# Designing a minibinder for archaeal elongation factor 1-beta

The target is elongation factor 1-beta from Archaea.

Target sequence: MANEVAVSMKIFLEDQGKMGETIAEISKIVKVNSHKTEDIGFGIKALKIIFLMPDGGGIDELEEKIATVPNVSQAQIEEVSRL

Starting binder sequence: SIFERFDALLALIFRRWAAKVLEAGTLGAVEELRRAFGAFMEEQKQYLIRKEFRKISSEGERERVRREIEEVFRRWREEYRRELERVLERIRAQ

A model of the two together, with the target as the first chain:
Amino acid sequence: MANEVAVSMKIFLEDQGKMGETIAEISKIVKVNSHKTEDIGFGIKALKIIFLMPDGGGIDELEEKIATVPNVSQAQIEEVSRL
Amino acid sequence: SIFERFDALLALIFRRWAAKVLEAGTLGAVEELRRAFGAFMEEQKQYLIRKEFRKISSEGERERVRREIEEVFRRWREEYRRELERVLERIRAQ
């Protein structure tokens, strides 16, 4: 749709063995367009997601809400791209 | 506060990385931990600056906020330097 943005977000996990259920919980908050893992050093993985949202704000609120998901230590917006 | 979240993240990552370094038990692994964690802290500092700057348009307020963030991370670098020395001492004792 017009005026959408793609948000790239990096998510640090408390337990990387629970990645699948963590993605499921995040999917209740945003429509996850894609996800992958990133090795952040010494075999420790972070979750990276891309989701779409309307342009016009609220991105910081979504970041905070995702940070409250069980198993999420922190969520960090990396990039916002207009579609 | 926002600093509390970053403090917790840094502690989590350092603890996990240090555990792997202690498993390896080499001085080279300690040096890689030093380099990697230093880079991670710098990345987190820059992220926090960008995040705060999205909310601030005034150059004066941006400068004040940058100085505050820089000071907090300076103190954290000193703290983690001591933590790294503790990891090194544990390896030397093996």
């Amino acid at each position: 749709m017009a005026n959408e943005v793609a948000v790239s977000m990096k998510i640090f996990l408390e337990d990387q063995g629970k990645m699948g259920e963590t993605i499921a919980e995040i999917s209740k908050i945003v429509k996850v367009n894609s996800h992958k893992t990133e090795d952040i050093g010494f075999g420790i993985k972070a979750l990276k997601i891309i989701f779409l949202m309307p342009d016009g704000g609220g991105i910081d609120e979504l970041e905070e809400k995702i940070a409250t998901v069980p198993n999420v230590s922190q969520a960090q917006i990396e990039e916002v791209s207009r579609l | 506060s926002i600093f509390e979240r970053f403090d917790a993240l840094l502690a989590l990552i350092f603890r996990r990385w240090a555990a792997k370094v202690l498993e390896a038990g080499t001085l080279g692994a300690v040096e890689e931990l030093r380099r990697a964690f230093g880079a991670f802290m710098e990345e987190q500092k820059q992220y926090l600056i960008r995040k705060e700057f999205r909310k601030i348009s005034s150059e004066g307020e941006r400068e004040r906020v940058r100085r505050e963030i820089e000071e907090v991370f300076r103190r954290w670098r000193e703290e983690y330097r001591r933590e790294l020395e503790r990891v090194l001492e544990r390896i030397r004792a093996q």

All structures and outcomes here come from comparing computed predictions, and none is measured.

## Helix 1 along the target's strands and loops

Leu12, on the binder's first helix, only grazes target Leu13 and Ser73. What does L12Q mean for binding?

Result: Binding is predicted to improve, and this variant becomes the working design. Gln12 hydrogen bonds to target Ser73 and the backbone of Leu13, so an amide probably suits this polar spot better than a hydrocarbon. Nearby, binder Arg16 trades its contacts with target Glu14 for a hydrogen bond to target Gln16.

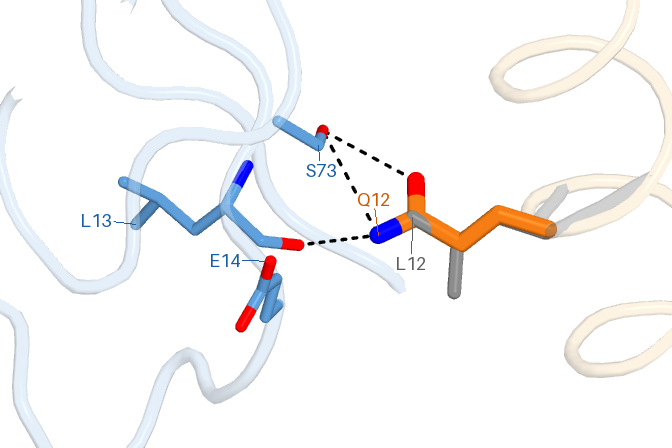
L12Q, with the old side chain in gray, the new one in orange, and target Leu13, Glu14 and Ser73 in blue. Dashes in these pictures mark polar contacts in a single prediction; the text follows the consensus of the predictions, so the two can differ.

Binder Trp17 lies against target Ile40, Gly41, Phe42 and Ile44, and hydrogen bonds to the Gly41 backbone. Would W17L bind any differently from the working design?

Result: Yes, more strongly in the prediction, and the change is kept. Leu17 touches target Gly41 and Ile44 without the hydrogen bond. Binder Ile13, Lys20 and Ala29 gain contact with target Ile40, Ile44 and Phe42, respectively, while binder Ala36 leaves Phe42 and binder Tyr47 loses its bond to the target's Ile77 backbone. The smaller side chain may let its neighbors settle around this hydrophobic patch.

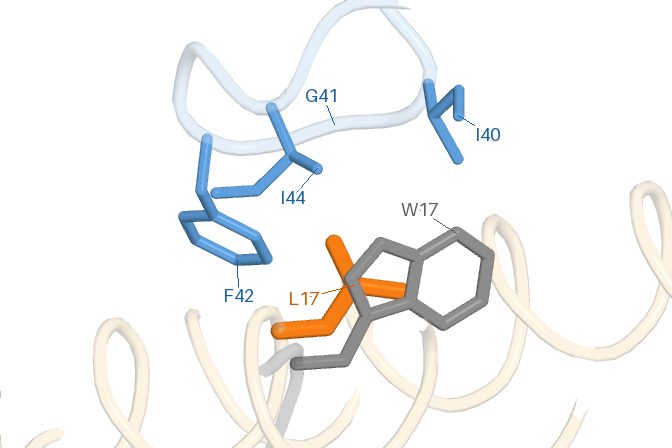
W17L beside target Ile40, Gly41, Phe42 and Ile44.

Binder Phe6 makes only glancing contact with target Gln74 and Gln76. Would you keep F6A or drop it?

Result: Keep it; predicted binding improves, so it joins L12Q and W17L in the working design. Ala6 has no lasting contact with the target. However, binder Arg5 recovers its salt bridge to target Glu64 and its backbone hydrogen bond with Gln74, and binder Arg16 returns from target Gln16 to the Glu14 backbone. Removing a bulky, little-used ring perhaps lets the helix sit better.

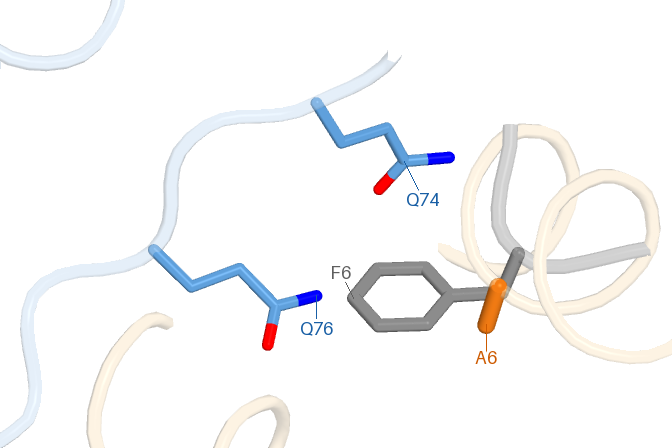
F6A beside target Gln74 and Gln76.

## Around target Glu63, Glu64 and the neighboring strand

Tyr47, on the binder's second helix, hydrogen bonds to target Glu63 and rests against both Glu63 and Gln76. Does Y47T affect binding?

Result: It doesn't appear to in the prediction, and Tyr47 stays. Thr47 touches only target Gln76, while binder Arg54 gains contact with target Ile77. The link to Glu63 may be worth little, or the new contact may offset its loss.

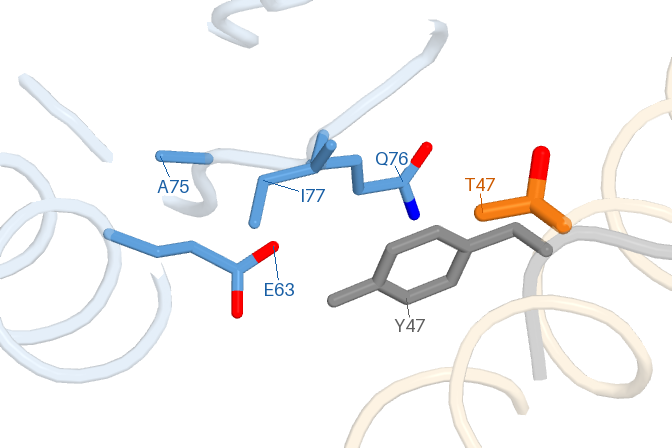
Y47T with target Glu63, Ala75, Gln76 and Ile77.

Binder Arg5, early in helix 1, has a salt bridge to target Glu64 and a backbone hydrogen bond with Gln74. How does R5H compare with the working design?

Result: It probably matches it in predicted binding and is not adopted. His5 keeps the backbone bond but loses the salt bridge, which suggests that this charge pair adds little.

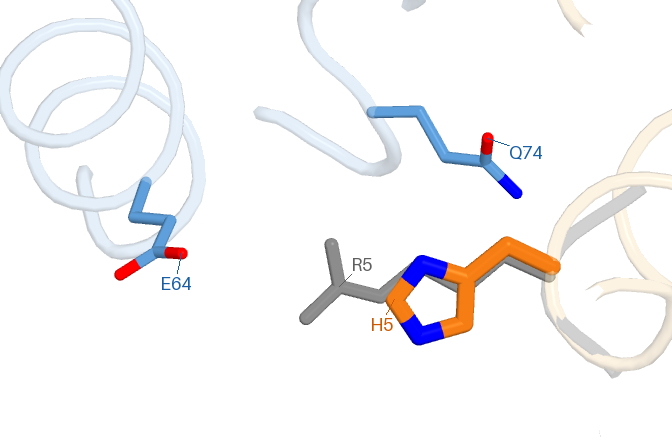
R5H beside target Glu64 and Gln74.

Would R5Y, which puts a larger ring in place of the same arginine by target Glu64 and Gln74, outcompete the working design?

Result: Plausibly not; they are modelled as evenly matched, so Arg5 remains. Tyr5 gives up the salt bridge, keeps the backbone bond and leans on target Gln74. A bond made through the backbone can survive a change of side chain, which may explain the tolerance.

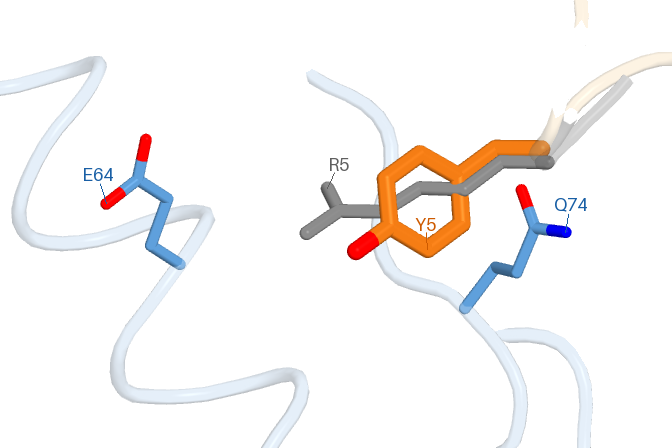
R5Y beside target Glu64 and Gln74.

## Helix 1 and the target loops at Phe42 and Glu14

Binder Val21 sits against the ring of target Phe42. What is the consequence of V21T?

Result: Predicted binding is unaltered, and Val21 stays. Threonine, similar in shape but more polar, only brushes Phe42. Binder Leu17 picks up contact with that ring, possibly compensating, while binder Lys20 loses touch with target Ile44.

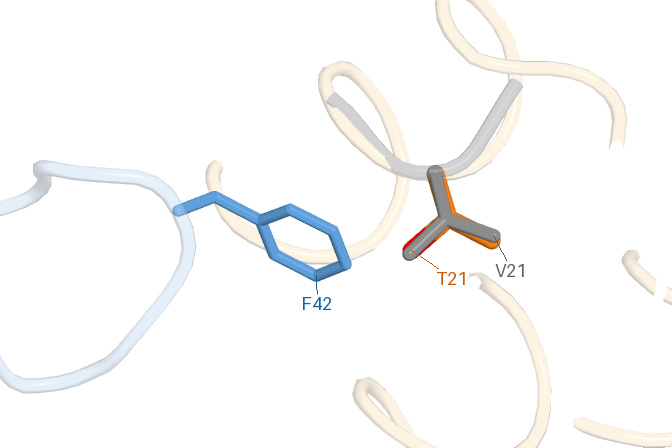
V21T next to target Phe42.

Binder Arg16 hydrogen bonds to the backbone of target Leu13 and Glu14 and lies along Ile44. Would R16S bind any differently?

Result: No, essentially no differently as computed, so the working design stands. Ser16 still touches target Ile44 but makes neither hydrogen bond. Those bonds may offer little advantage over bonds to water.

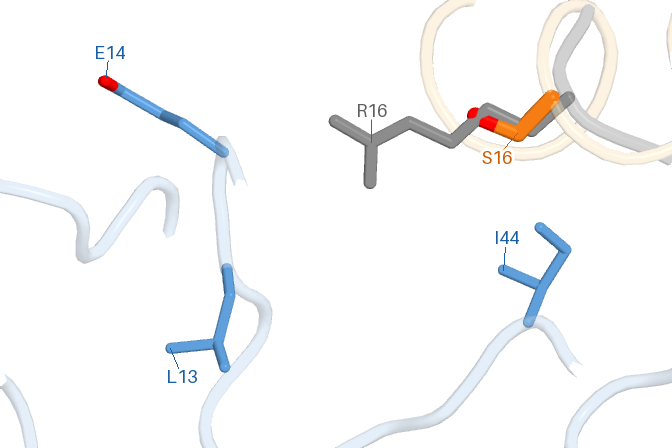
R16S with target Leu13, Glu14 and Ile44.

R16L puts a purely hydrophobic side chain where that arginine meets target Leu13, Glu14 and Ile44. Should it be kept or dropped?

Result: Either way, predicted binding doesn't shift, and Arg16 is retained. Like serine, Leu16 keeps only the Ile44 contact, so a greasier side chain seems to earn nothing extra here.

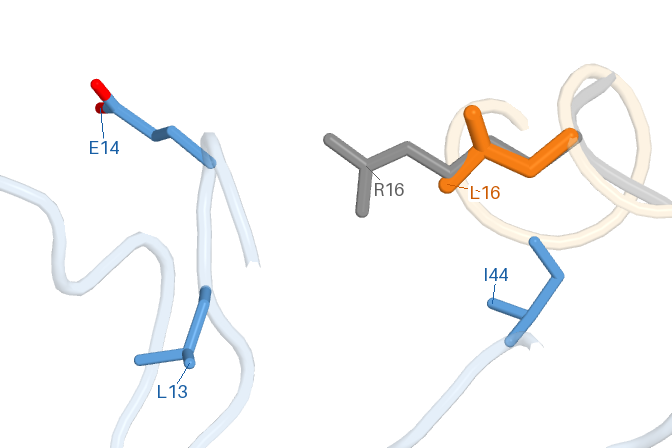
R16L with target Leu13, Glu14 and Ile44.

## Charged and aromatic contacts across both helices

R5K preserves the positive charge of binder Arg5, which pairs with target Glu64 and has a backbone bond with Gln74. Does it affect binding?

Result: No effect is predicted, and the change is set aside. Lys5 reproduces both interactions, as its similar chemistry would suggest. Since histidine and tyrosine do about as well, the charge appears optional.

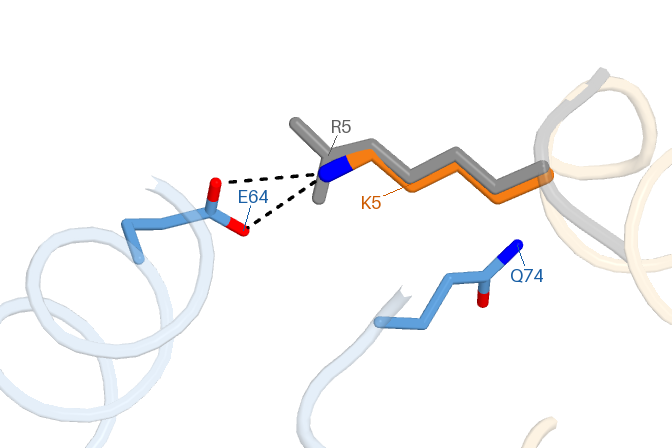
R5K beside target Glu64 and Gln74.

Binder Leu33, on helix 2, scarcely reaches target Phe42. How does L33F measure up against the working design?

Result: The two probably bind alike, according to the prediction, and Leu33 stays. Phe33 does settle against Phe42, and binder Leu17 also gains contact with it. That target ring already has several binder neighbors, so further cover may add little.

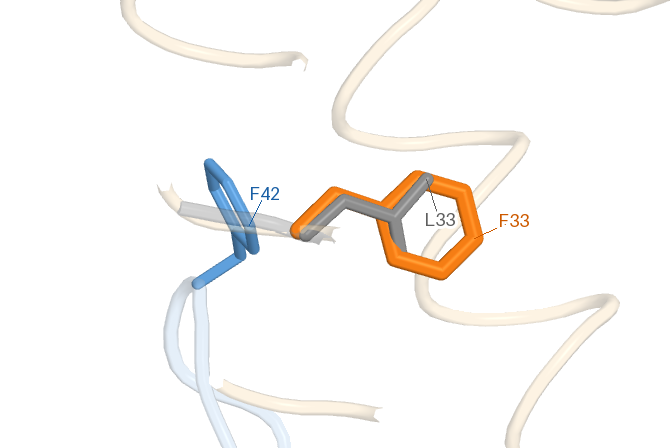
L33F next to target Phe42.

Binder Tyr47 touches target Glu63 and Gln76, with a hydrogen bond to Glu63. Would Y47F, which removes just the hydroxyl, outcompete the working design?

Result: Plausibly not; their computed binding looks even, and tyrosine is retained. Phe47 keeps contact with Gln76 and lets go of Glu63. Together with Y47T, this suggests that the hydrogen bond is dispensable.

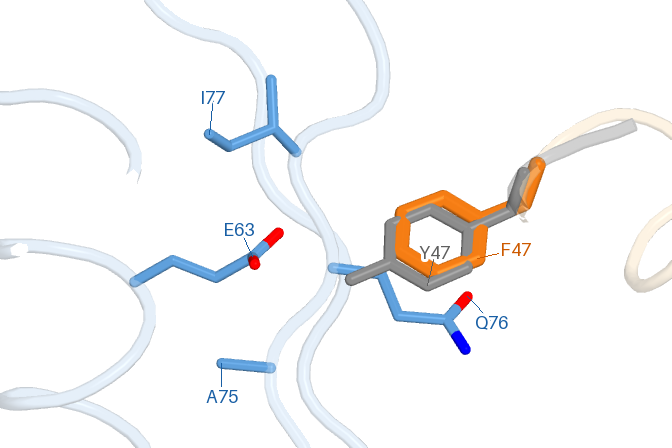
Y47F with target Glu63, Ala75, Gln76 and Ile77.

Farther along helix 2, binder Arg54 forms a salt bridge with target Asp60. What does R54Y do to binding?

Result: Modelled binding is unchanged, and Arg54 stays. Tyr54 finds no consistent partner on the target, while binder Arg16 gains contact with target Glu14. The salt bridge is probably peripheral, where water would weaken its pull.

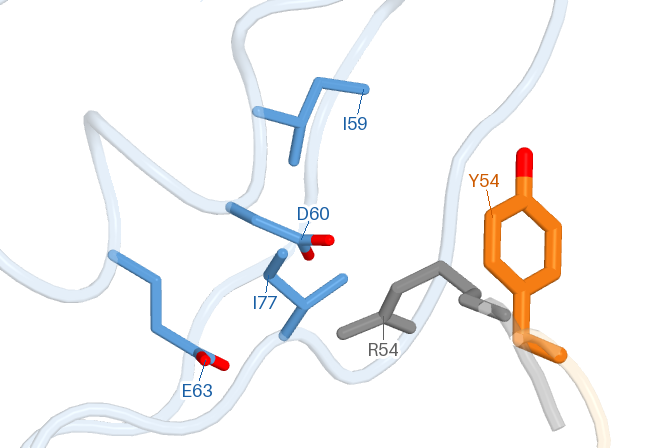
R54Y with target Ile59, Asp60, Glu63 and Ile77.

Binder Glu43, also on helix 2, forms a salt bridge with target Lys10 but sits near the like charge of target Glu38. Would E43W bind any differently?

Result: No, essentially the same binding is expected, and the change is not carried forward. Trp43 spreads across target Lys10, Gln76 and Glu78. Added surface contact and relief from repulsion may roughly balance the lost salt bridge.

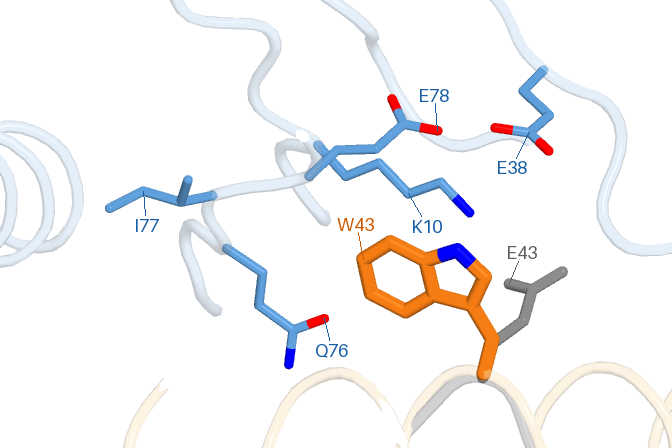
E43W with target Lys10, Glu38, Gln76, Ile77 and Glu78.

## The target's Ile40, Phe42 and Ile44 patch

Binder Ile13, on helix 1, nestles against target Ile40. Would you keep I13F or drop it?

Result: Drop it; predicted binding suffers, and Ile13 stays. Phe13 reaches both Ile40 and Ile44 of the target, and binder Leu17 gains contact with target Phe42. However, binder Gln12 and Arg16 lose their bonds to the backbone of target Leu13 and Glu14, respectively, and binder Lys20 parts from Ile44. The ring probably crowds its neighbors out of position. Other variants shed those Arg16 and Lys20 contacts without a predicted cost, so the Gln12 bond may be the more important loss.

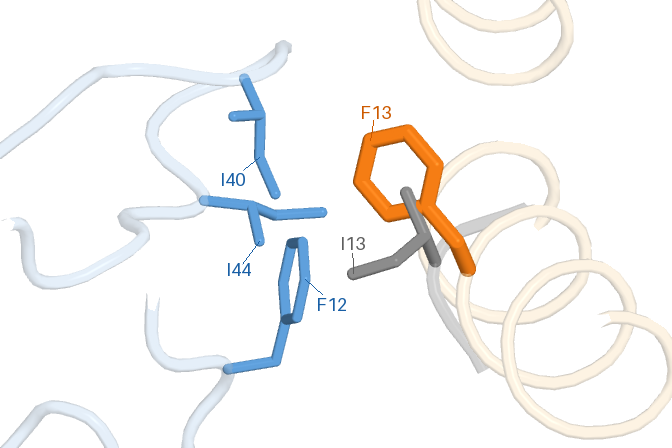
I13F with target Phe12, Ile40 and Ile44.

Binder Glu32, on helix 2, rests against target Phe42 despite its charge. Does the nonpolar replacement E32M affect binding?

Result: It doesn't appear to as modelled, and Glu32 remains. Met32 touches the same ring. The carbon portion of glutamate may already supply what this contact needs.

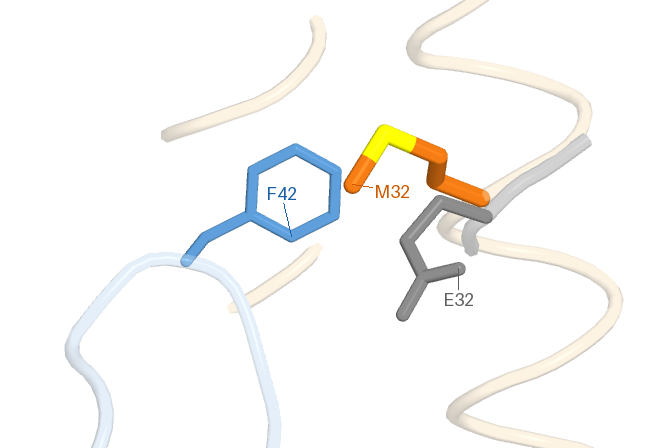
E32M next to target Phe42.

R16F offers an aromatic ring in place of binder Arg16, which touches target Ile44 and bonds to the Leu13 and Glu14 backbone. How does it compare with the working design?

Result: Its predicted binding is probably on a par, so the working design is unchanged. Phe16 retains just the Ile44 contact, as serine and leucine do. The position seems indifferent to size and charge among the residues tried.

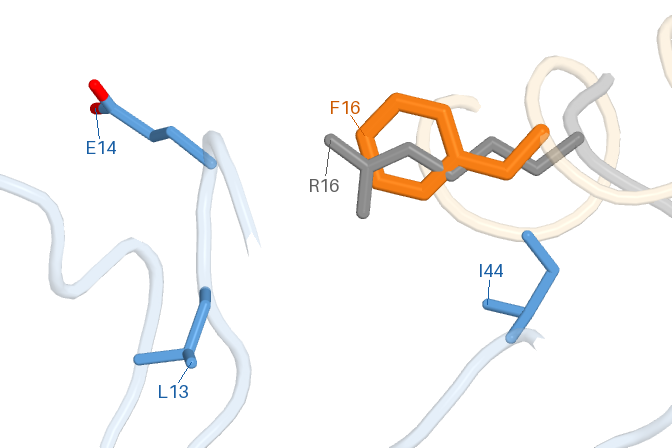
R16F with target Leu13, Glu14 and Ile44.

## The whole interface

The best design carries L12Q, W17L and F6A. It is predicted to bind far better than the starting design, and its interface is modelled with confidence.

Final binder sequence: SIFERADALLAQIFRRLAAKVLEAGTLGAVEELRRAFGAFMEEQKQYLIRKEFRKISSEGERERVRREIEEVFRRWREEYRRELERVLERIRAQ

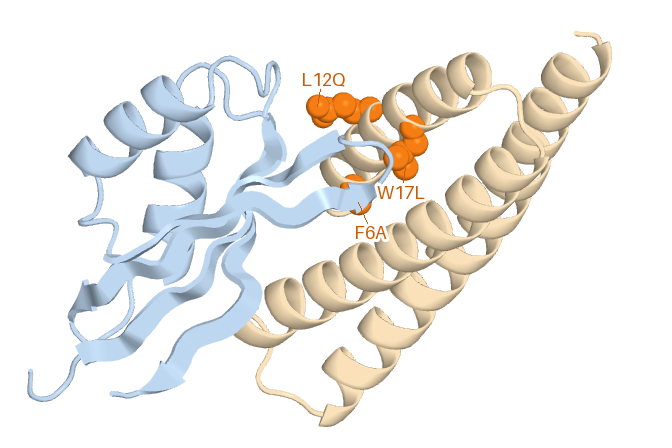
The final complex, with the target in pale blue, the binder in pale orange, and the side chains changed by F6A, L12Q and W17L as orange spheres.

What does this target want from a binder?

The predictions favor medium-sized aliphatic side chains against the target's hydrophobic patch: binder Ile13 on target Ile40, and binder Leu17 on target Ile40, Gly41 and Ile44. Beside them, they favor a hydrogen-bonding residue at binder position 12, where glutamine reaches target Ser73 and the Leu13 backbone. At binder position 6 they favor a small residue, even though it makes no lasting contact itself.

The rest of the modelled core includes binder Leu9 and Phe40 over target Phe12, and binder Lys20, Val21, Ala29 and Glu32 around target Phe42. Binder Gln44 bonds to target Gln76, and binder Lys51 pairs with target Glu63 and Glu64. Of these binder positions, only 21 and 32 are varied, both without a predicted effect, so the case for the others rests on the modelled structure alone.

Binder positions 5, 16, 33, 43, 47 and 54 also accept the replacements tried, although only one at a time, so removing several of their polar contacts together could still carry a cost. What the predictions disfavor is aromatic bulk at binder positions 6, 13 and 17. At 13 and 17, a ring touches more of the target yet fares worse, probably because it keeps neighboring residues from fitting well.